# Substitutions in a nanobody modelled against a Chitinophaga MmcQ-like protein

A histidine projects from a helix of the target, an MmcQ-like protein from Chitinophaga, and the starting nanobody gathers aromatic and acidic side chains around it. The site continues through a short strand into a loop. Nothing here is measured: structures and outcomes alike come from computational prediction.

Target sequence: MFELIKEYCLSLPAVAVKEKRNGGLYFSVYDRLFCILYQDAPQQVAFKCTPEVFHFLISRPAIVPAPQLARYHWVQLERSDVFPFSDLAMQIHAAYDMERKAGEPQVNVIPVPRSAPAIYFPTR

Starting nanobody: QVQLVESGGGLVQAGGSLRLSCAASGFTRDIDFAYWYRQAPGKEREWVAAIYSAGNTKEYADSVKGRFTISRDNAKNTVYLQMNSLKPEDTAVYYCYVFNGRKYWGQGTQVTVSA

In silico complex, binder last:
Amino acid sequence: MFELIKEYCLSLPAVAVKEKRNGGLYFSVYDRLFCILYQDAPQQVAFKCTPEVFHFLISRPAIVPAPQLARYHWVQLERSDVFPFSDLAMQIHAAYDMERKAGEPQVNVIPVPRSAPAIYFPTR
Amino acid sequence: QVQLVESGGGLVQAGGSLRLSCAASGFTRDIDFAYWYRQAPGKEREWVAAIYSAGNTKEYADSVKGRFTISRDNAKNTVYLQMNSLKPEDTAVYYCYVFNGRKYWGQGTQVTVSA
């Protein structure tokens, strides 16, 4: 189960992953986090939700508000097998799509003033 | 050890007000997050309000927005729900839900709003 979810996250377009000292794999798209996989036992999964889904899920067994991320509507699964793989993948995909759409780069066509070399750079 | 006790429920006429309290005891540290849920007879438990550790971030279900106010007293480890302009459809058992590394549910308090 956990390895299947890891492989799924890695397959997502434009995804970046960073492993942190706590053993967690932090998945982002356009520098926006959407999923965290905690590799150390017990293996746990955290992901971003809509507000409605967040408040529903945290009322269910083995699903809690993600520590430090709950105000951003992240849930944490206390076990990796709380959902069937297809359901968990669907939740993670929804988180990915939400952050991808919010973080998609915009092309800035307005030139910057000539106080430096005439090089256009994107905002963000 | 760790206990959550809701109080303040009762029978009230439509248009009236109640204040629910959720007193937390046996915790070794401050409450991180608190939520109110309610369950009407024959229905699924539904979320009502949330307050986060910042204290300034509060959320409400659309059905109660503008009528209910969640608050907390960190010195007393107590969470409140001020319910104004009560309607018969607010009739339910109200549950406190607290998170501080683990989640805890209270036993619930009955709120009955008569027409």
């Amino acid at each position: 189960m956990f390895e299947l979810i890891k492989e799924y996250c890695l397959s997502l377009p434009a995804v970046a992953v960073k492993e942190k000292r706590n053993g967690g794999l932090y998945f982002s798209v356009y520098d926006r986090l959407f999923c965290i996989l905690y590799q150390d036992a017990p293996q746990q999964v955290a992901f971003k939700c809509t507000p409605e889904v967040f408040h529903f899920l945290i009322s269910r067994p083995a699903i809690v508000p993600a520590p430090q991320l709950a105000r951003y509507h992240w849930v944490q699964l206390e076990r990796s097998d709380v959902f069937p793989f297809s359901d968990l993948a669907m939740q993670i995909h929804a988180a990915y799509d939400m952050e991808r759409k919010a973080g998609e780069p915009q092309v800035n066509v307005i030139p910057v003033p000539r106080s430096a070399p005439a090089i256009y750079f994107p905002t963000r | 050890q760790v206990q959550l006790v809701e109080s303040g429920g009762g029978l009230v006429q439509a248009g009236g007000s109640l204040r629910l309290s959720c007193a937390a005891s046996g915790f070794t540290r401050d409450i991180d997050f608190a939520y109110w849920y309610r369950q009407a007879p024959g229905k699924e438990r539904e979320w009502v309000a949330a307050i986060y550790s910042a204290g300034n971030t509060k959320e409400y279900a659309d059905s109660v927005k503008g009528r209910f106010t969640i608050s907390r007293d960190n010195a007393k480890n107590t969470v409140y729900l001020q319910m104004n302009s009560l309607k018969p459809e607010d009739t339910a058992v109200y549950y406190c839900y607290v998170f501080n590394g683990r989640k805890y549910w209270g036993q619930g308090t009955q709120v009955t709003v008569s027409a």

Numbering is sequential along each chain rather than by an antibody scheme. All substitutions are in the binder, and each variant is built on the running best, initially the starting nanobody.

## p.Tyr97His

Binder Tyr97, in CDR3, packs against target Ile58 and hydrogen-bonds to its backbone. With p.Tyr97His in place, the target is predicted to be engaged far worse than by the running best. No reliable pose emerges. The shorter, more polar histidine may be unable to supply both tyrosine's reach and its packing.

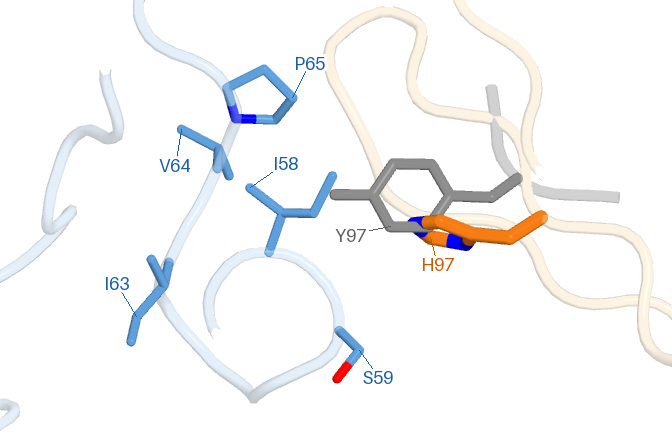
Binder p.Tyr97His near target Ile58 and Pro65, with the old side chain gray, the new one orange and target residues blue. Dashes in these pictures mark polar contacts in a single prediction; the text follows the consensus of the predictions, so the two can differ.

## p.Phe33Leu + p.Glu59Lys + p.Lys103Tyr

Binder Phe33 rests on target Pro65 and Ala70, and binder Glu59 hydrogen-bonds to target His55 and His73. Binder Lys103 bonds to the backbone of target Ile58, Arg60 and Ile63. In prediction, this set falls far below the running best. Its placement is uncertain. Tyrosine cannot reproduce lysine's multiple hydrogen bonds, and the charge reversal may disturb the histidine contacts, but neither effect is isolated.

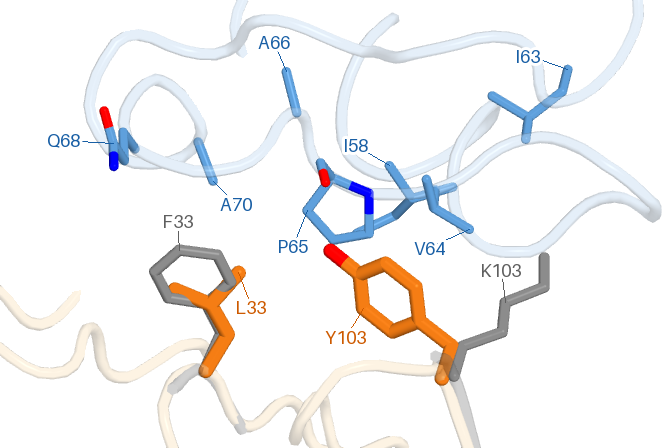
Binder p.Lys103Tyr and p.Phe33Leu, laid onto the earlier pose, near target Ile58, Ile63, Pro65 and Ala70.

## p.Gly55Glu + p.Thr57Glu + p.Asn100Ala

Binder Gly55 and Thr57 in CDR2, and Asn100 in CDR3, make no stable contact with the target. The mutant's predicted binding is greatly enhanced, and it becomes the running best. Binder Glu57 forms a salt bridge with target Arg71, while Glu55 and Ala100 lack steady partners. Charge pairing is a plausible cause, although the substitutions cannot be credited separately.

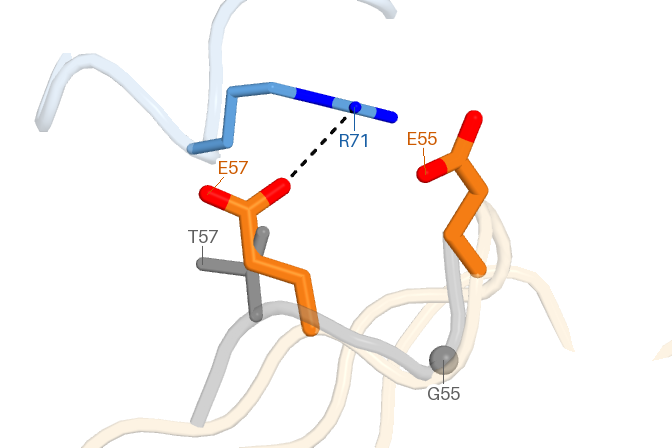
Binder p.Thr57Glu and p.Gly55Glu beside target Arg71.

## p.Arg29Ser

Binder Arg29, in CDR1, has no persistent target contact. With serine there, modelled engagement is worse than that of the running best. Ser29 also lacks a partner, so the contacts leave the decline unexplained.

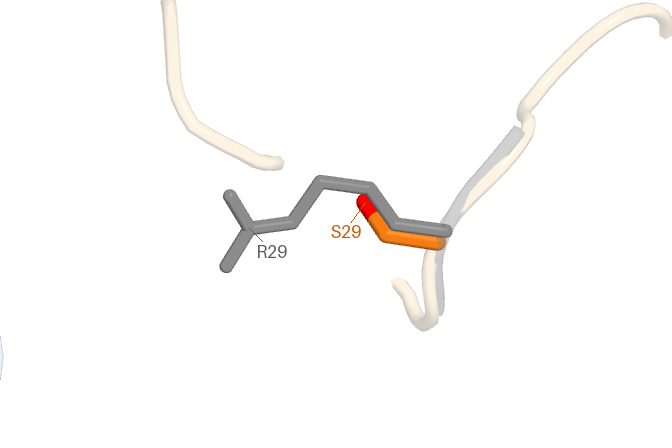
Binder p.Arg29Ser, with no target residue close enough to be drawn.

## p.Tyr52Lys + p.Ala54Thr + p.Phe99Leu

Binder Tyr52 lies against target Ala70 and Arg71, binder Ala54 grazes that arginine, and binder Phe99 covers target Val64 and Pro65. This set is predicted to underperform the running best by a wide margin. The model finds no dependable arrangement. Lost aromatic surface and a positive charge near the arginine could both contribute.

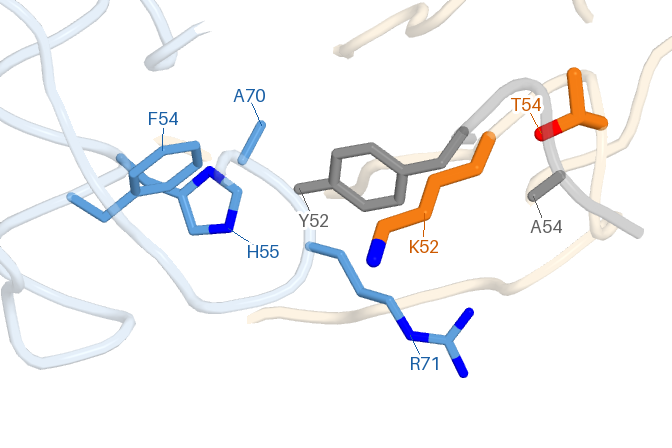
Binder p.Tyr52Lys and p.Ala54Thr near target Phe54, Ala70 and Arg71.

## p.Tyr35His + p.Glu59Asp + p.Phe99Tyr

Binder Tyr35, in CDR1, nestles among target Phe54, His55, Ile58 and Pro65. Binder Glu59 bonds to target His73, and binder Phe99 covers target Val64 and Pro65. Computed binding of the mutant is sharply diminished. No pose is well defined. Although the changes look conservative, together they shorten the acid and add polarity against a largely nonpolar surface, which may loosen the fit.

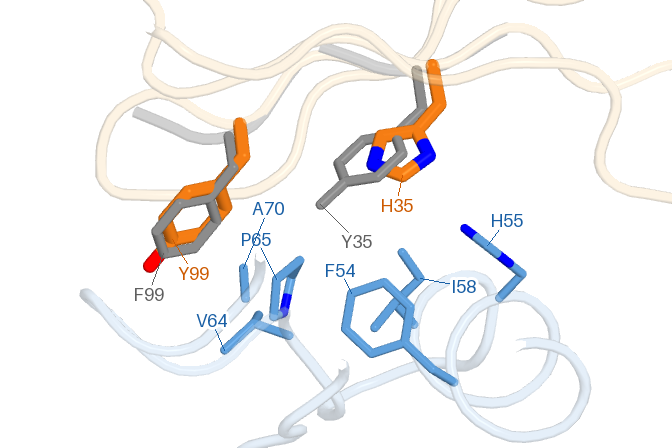
Binder p.Tyr35His and p.Phe99Tyr near target Phe54, His55, Ile58, Val64 and Pro65.

## p.Ala54Ile + p.Glu59Asp + p.Phe99Ala

Binder Ala54 brushes target Arg71, while binder Glu59 meets target His73 and binder Phe99 meets target Val64 and Pro65. With these substitutions in place, predicted engagement is much poorer than for the running best. The complex cannot be modelled confidently. Alanine presumably leaves the nonpolar strand uncovered, though the shorter acid or bulkier isoleucine could also matter.

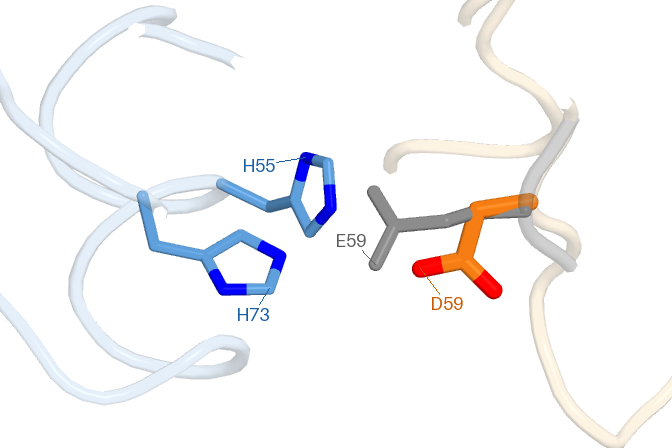
Binder p.Glu59Asp beside target His55 and His73.

## p.Phe33Tyr + p.Tyr35Arg + p.Phe99Leu

Binder Phe33, Tyr35 and Phe99 surround target Pro65, with Tyr35 also reaching the target helix. The set's predicted standing is far beneath the running best. Its position on the target is unresolved. Arginine brings charge into a hydrophobic cluster as leucine removes a ring, and either could be costly.

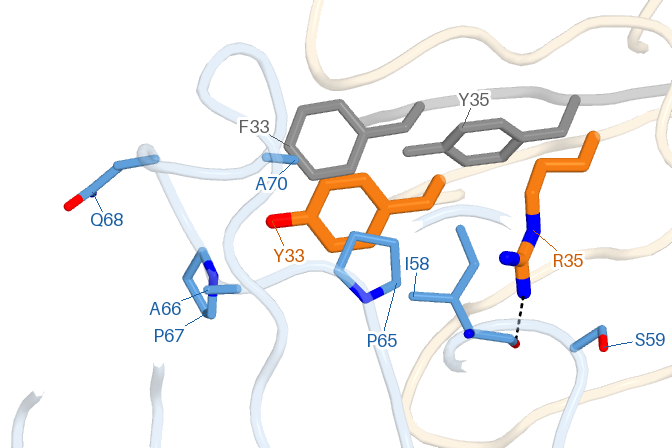
Binder p.Tyr35Arg and p.Phe33Tyr near target Ile58, Pro65 and Ala70.

## p.Tyr35Pro + p.Glu59Tyr + p.Tyr97Arg

Binder Tyr35 and Tyr97 both lean on target Ile58, and binder Glu59 bonds to target His73. The mutant's modelled binding is severely reduced. No trustworthy pose results. Both rings leave the isoleucine, the acid disappears and proline may distort the binder's backbone, so several explanations fit.

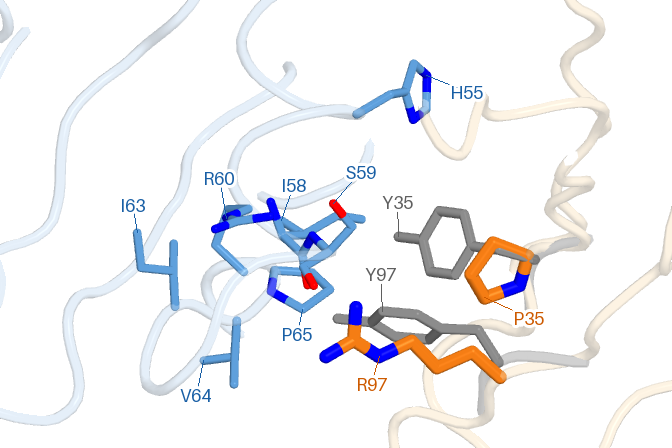
Binder p.Tyr97Arg and p.Tyr35Pro, laid onto the earlier pose, near target His55, Ile58 and Pro65.

## p.Phe33Ser

Binder Phe33, in CDR1, packs against target Pro65 and Ala70. With p.Phe33Ser in place, the target is predicted to be engaged better than by the running best, and the substitution is carried forward. Ser33 only skims those residues, but new contacts appear elsewhere. Binder Asp32 hydrogen-bonds to the backbone of target Gln68, binder Trp47 bonds to target His55, and binder Tyr97 reaches target Pro65. Removing the ring may let the surfaces settle closer together.

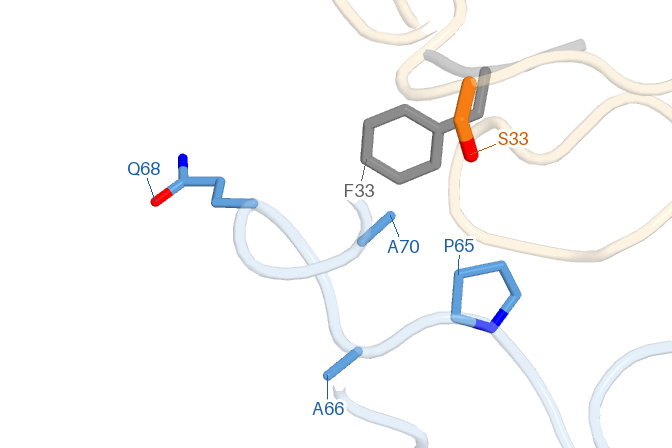
Binder p.Phe33Ser near target Pro65, Gln68 and Ala70.

## p.Tyr97Lys

Binder Tyr97 now packs against target Ile58 and Pro65 while bonding to the Ile58 backbone. The variant greatly underperforms the running best in prediction. Lys97 keeps the hydrogen bond and the isoleucine contact but loses the proline. Together with the histidine variant, this suggests that the position needs a long side chain with a broad nonpolar face, beyond a hydrogen-bond donor alone.

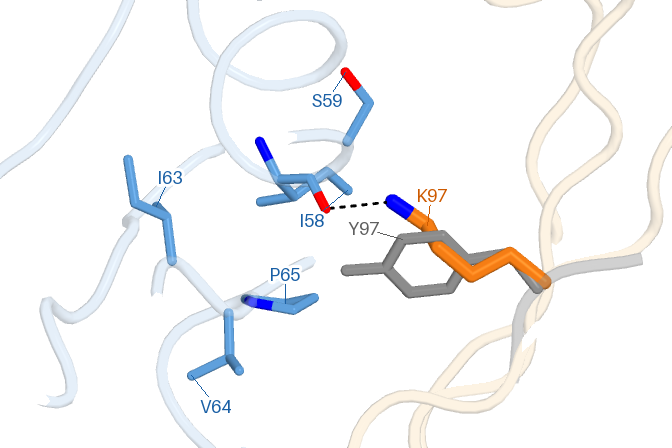
Binder p.Tyr97Lys near target Ile58 and Pro65.

## p.Asp32Glu

Binder Asp32 hydrogen-bonds to the backbone of target Gln68. Predicted binding is essentially preserved in the mutant, and the running best stands. Glu32 makes the same bond, so this edge of the interface apparently accommodates either length of acid.

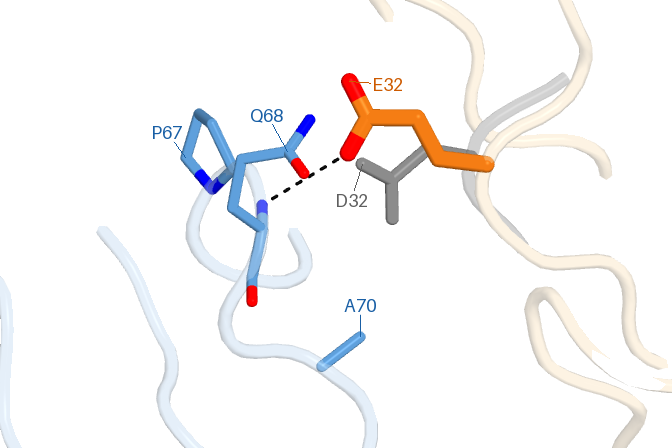
Binder p.Asp32Glu near target Pro67, Gln68 and Ala70.

## p.Tyr35Arg

Binder Tyr35 spans target Phe54, His55, Ile58 and Pro65. With arginine there, computed engagement is far worse than that of the running best. Arg35 retains only target Phe54 and Ile58. Binder Asp32 also loses its bond to target Gln68, while binder Tyr97 and Phe99 lose target Pro65 and Pro67, respectively. The tyrosine ring probably seats the surrounding interface in a way that a flexible, charged chain cannot.

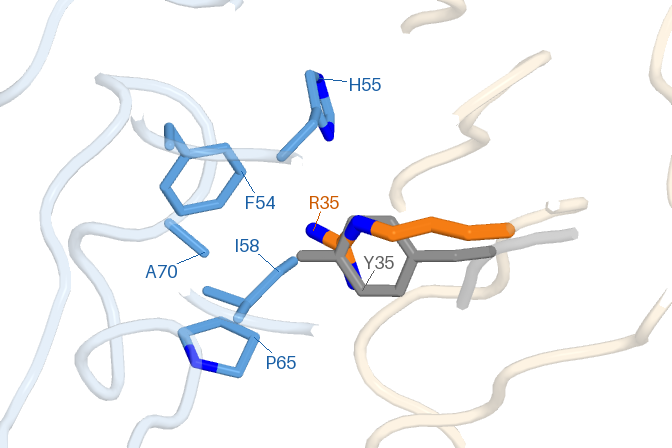
Binder p.Tyr35Arg among target Phe54, His55, Ile58 and Pro65.

## p.Glu55Asp

In the current running best, binder Glu55 has joined Glu57 in forming a salt bridge with target Arg71. The variant roughly matches the running best in prediction and is not retained. Asp55 pairs with the arginine and packs against it, but the Glu57 bridge disappears. The gain and loss may offset each other.

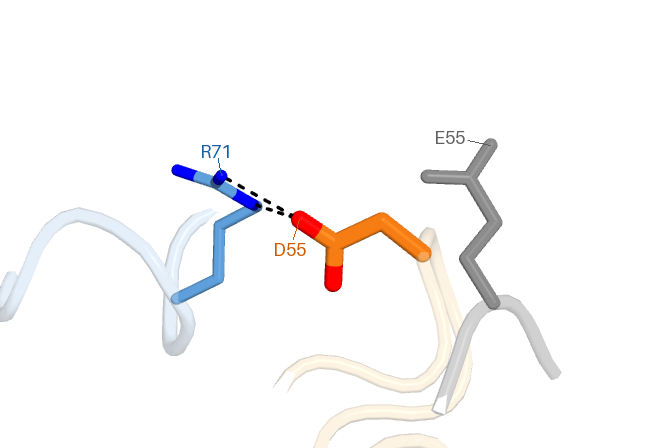
Binder p.Glu55Asp beside target Arg71.

## p.Ala54Ser

Binder Ala54 now has no lasting contact with the target. The mutant's predicted binding is about unchanged, and the running best keeps its alanine. Ser54 likewise has no steady partner, consistent with a peripheral position that tolerates a small polar group.

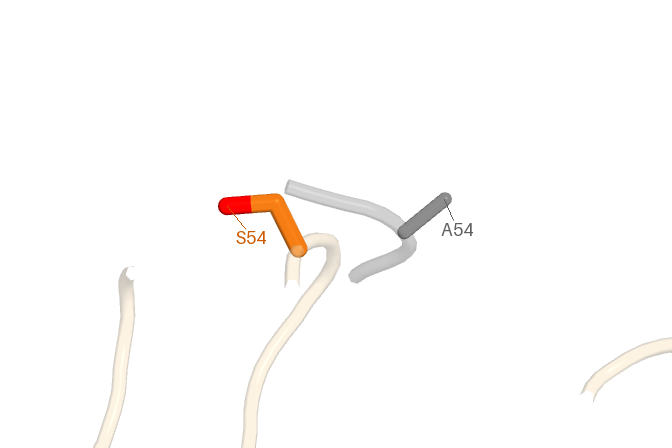
Binder p.Ala54Ser, with no target residue near enough to be shown.

## p.Asp32Ser + p.Ser33Glu + p.Tyr52Lys

Binder Asp32 bonds to the backbone of target Gln68, and binder Ser33 lightly touches target Pro65 and Ala70. Binder Tyr52 lies against target Phe54, Ala70 and Arg71. With this set in place, the target is predicted to be engaged far worse than by the running best. No convincing pose remains. New charges face nonpolar surface and the acid at binder position 32 is gone, but their individual effects are unknown.

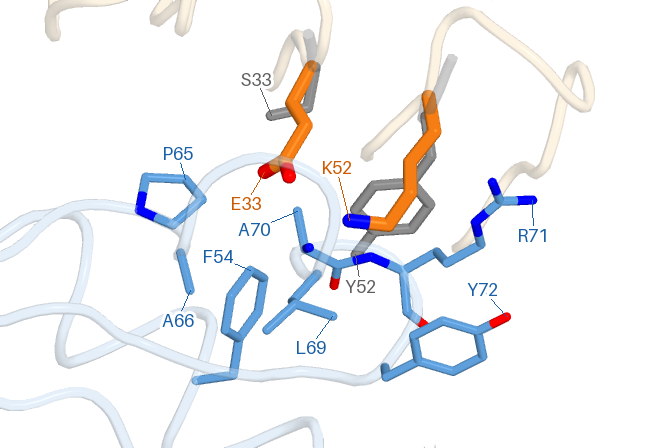
Binder p.Tyr52Lys and p.Ser33Glu, laid onto the earlier pose, near target Phe54, Pro65, Ala70 and Arg71.

## The resulting design

The best design overall carries p.Phe33Ser + p.Gly55Glu + p.Thr57Glu + p.Asn100Ala. Its interface is modelled with confidence, and it is predicted to engage the target far better than the starting nanobody.

Final nanobody: QVQLVESGGGLVQAGGSLRLSCAASGFTRDIDSAYWYRQAPGKEREWVAAIYSAENEKEYADSVKGRFTISRDNAKNTVYLQMNSLKPEDTAVYYCYVFAGRKYWGQGTQVTVSA

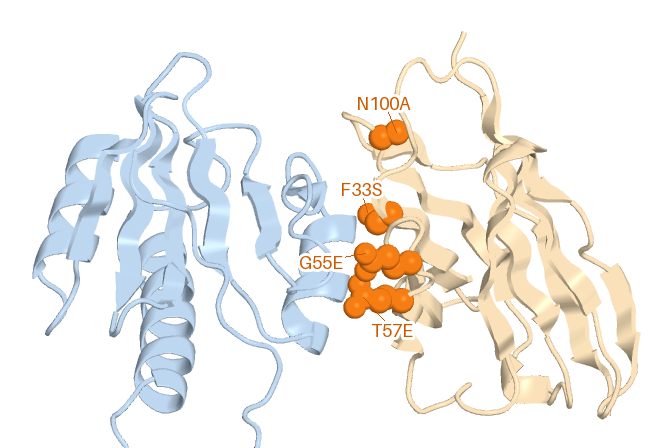
The final complex, with the target pale blue, the binder pale orange and side chains that differ from the start as orange spheres.

## What this target wants from a binder

The predictions favor aromatic cover over target Phe54, Ile58, Val64 and Pro65. Tyrosines at binder positions 35 and 97 have the clearest support, since single substitutions at either are very costly. Keeping binder Tyr52 and Phe99 is also favored, although they change only alongside other residues. At binder position 33, serine is preferred to phenylalanine, so more bulk does not always help.

Around this core, the models favor acids facing target Arg71 from binder positions 55 and 57, and glutamate at binder position 59 toward target His55 and His73. Either acid serves at binder positions 32 and 55. Binder Lys103 bonds to the target backbone and changes only in combination, while framework Tyr37, Trp47 and Trp105 meet the target helix and remain untested.

The predictions argue against placing positive charge in the aromatic core, shortening Tyr97 to histidine, or assuming that a residue without target contacts, such as binder Arg29, is free to change.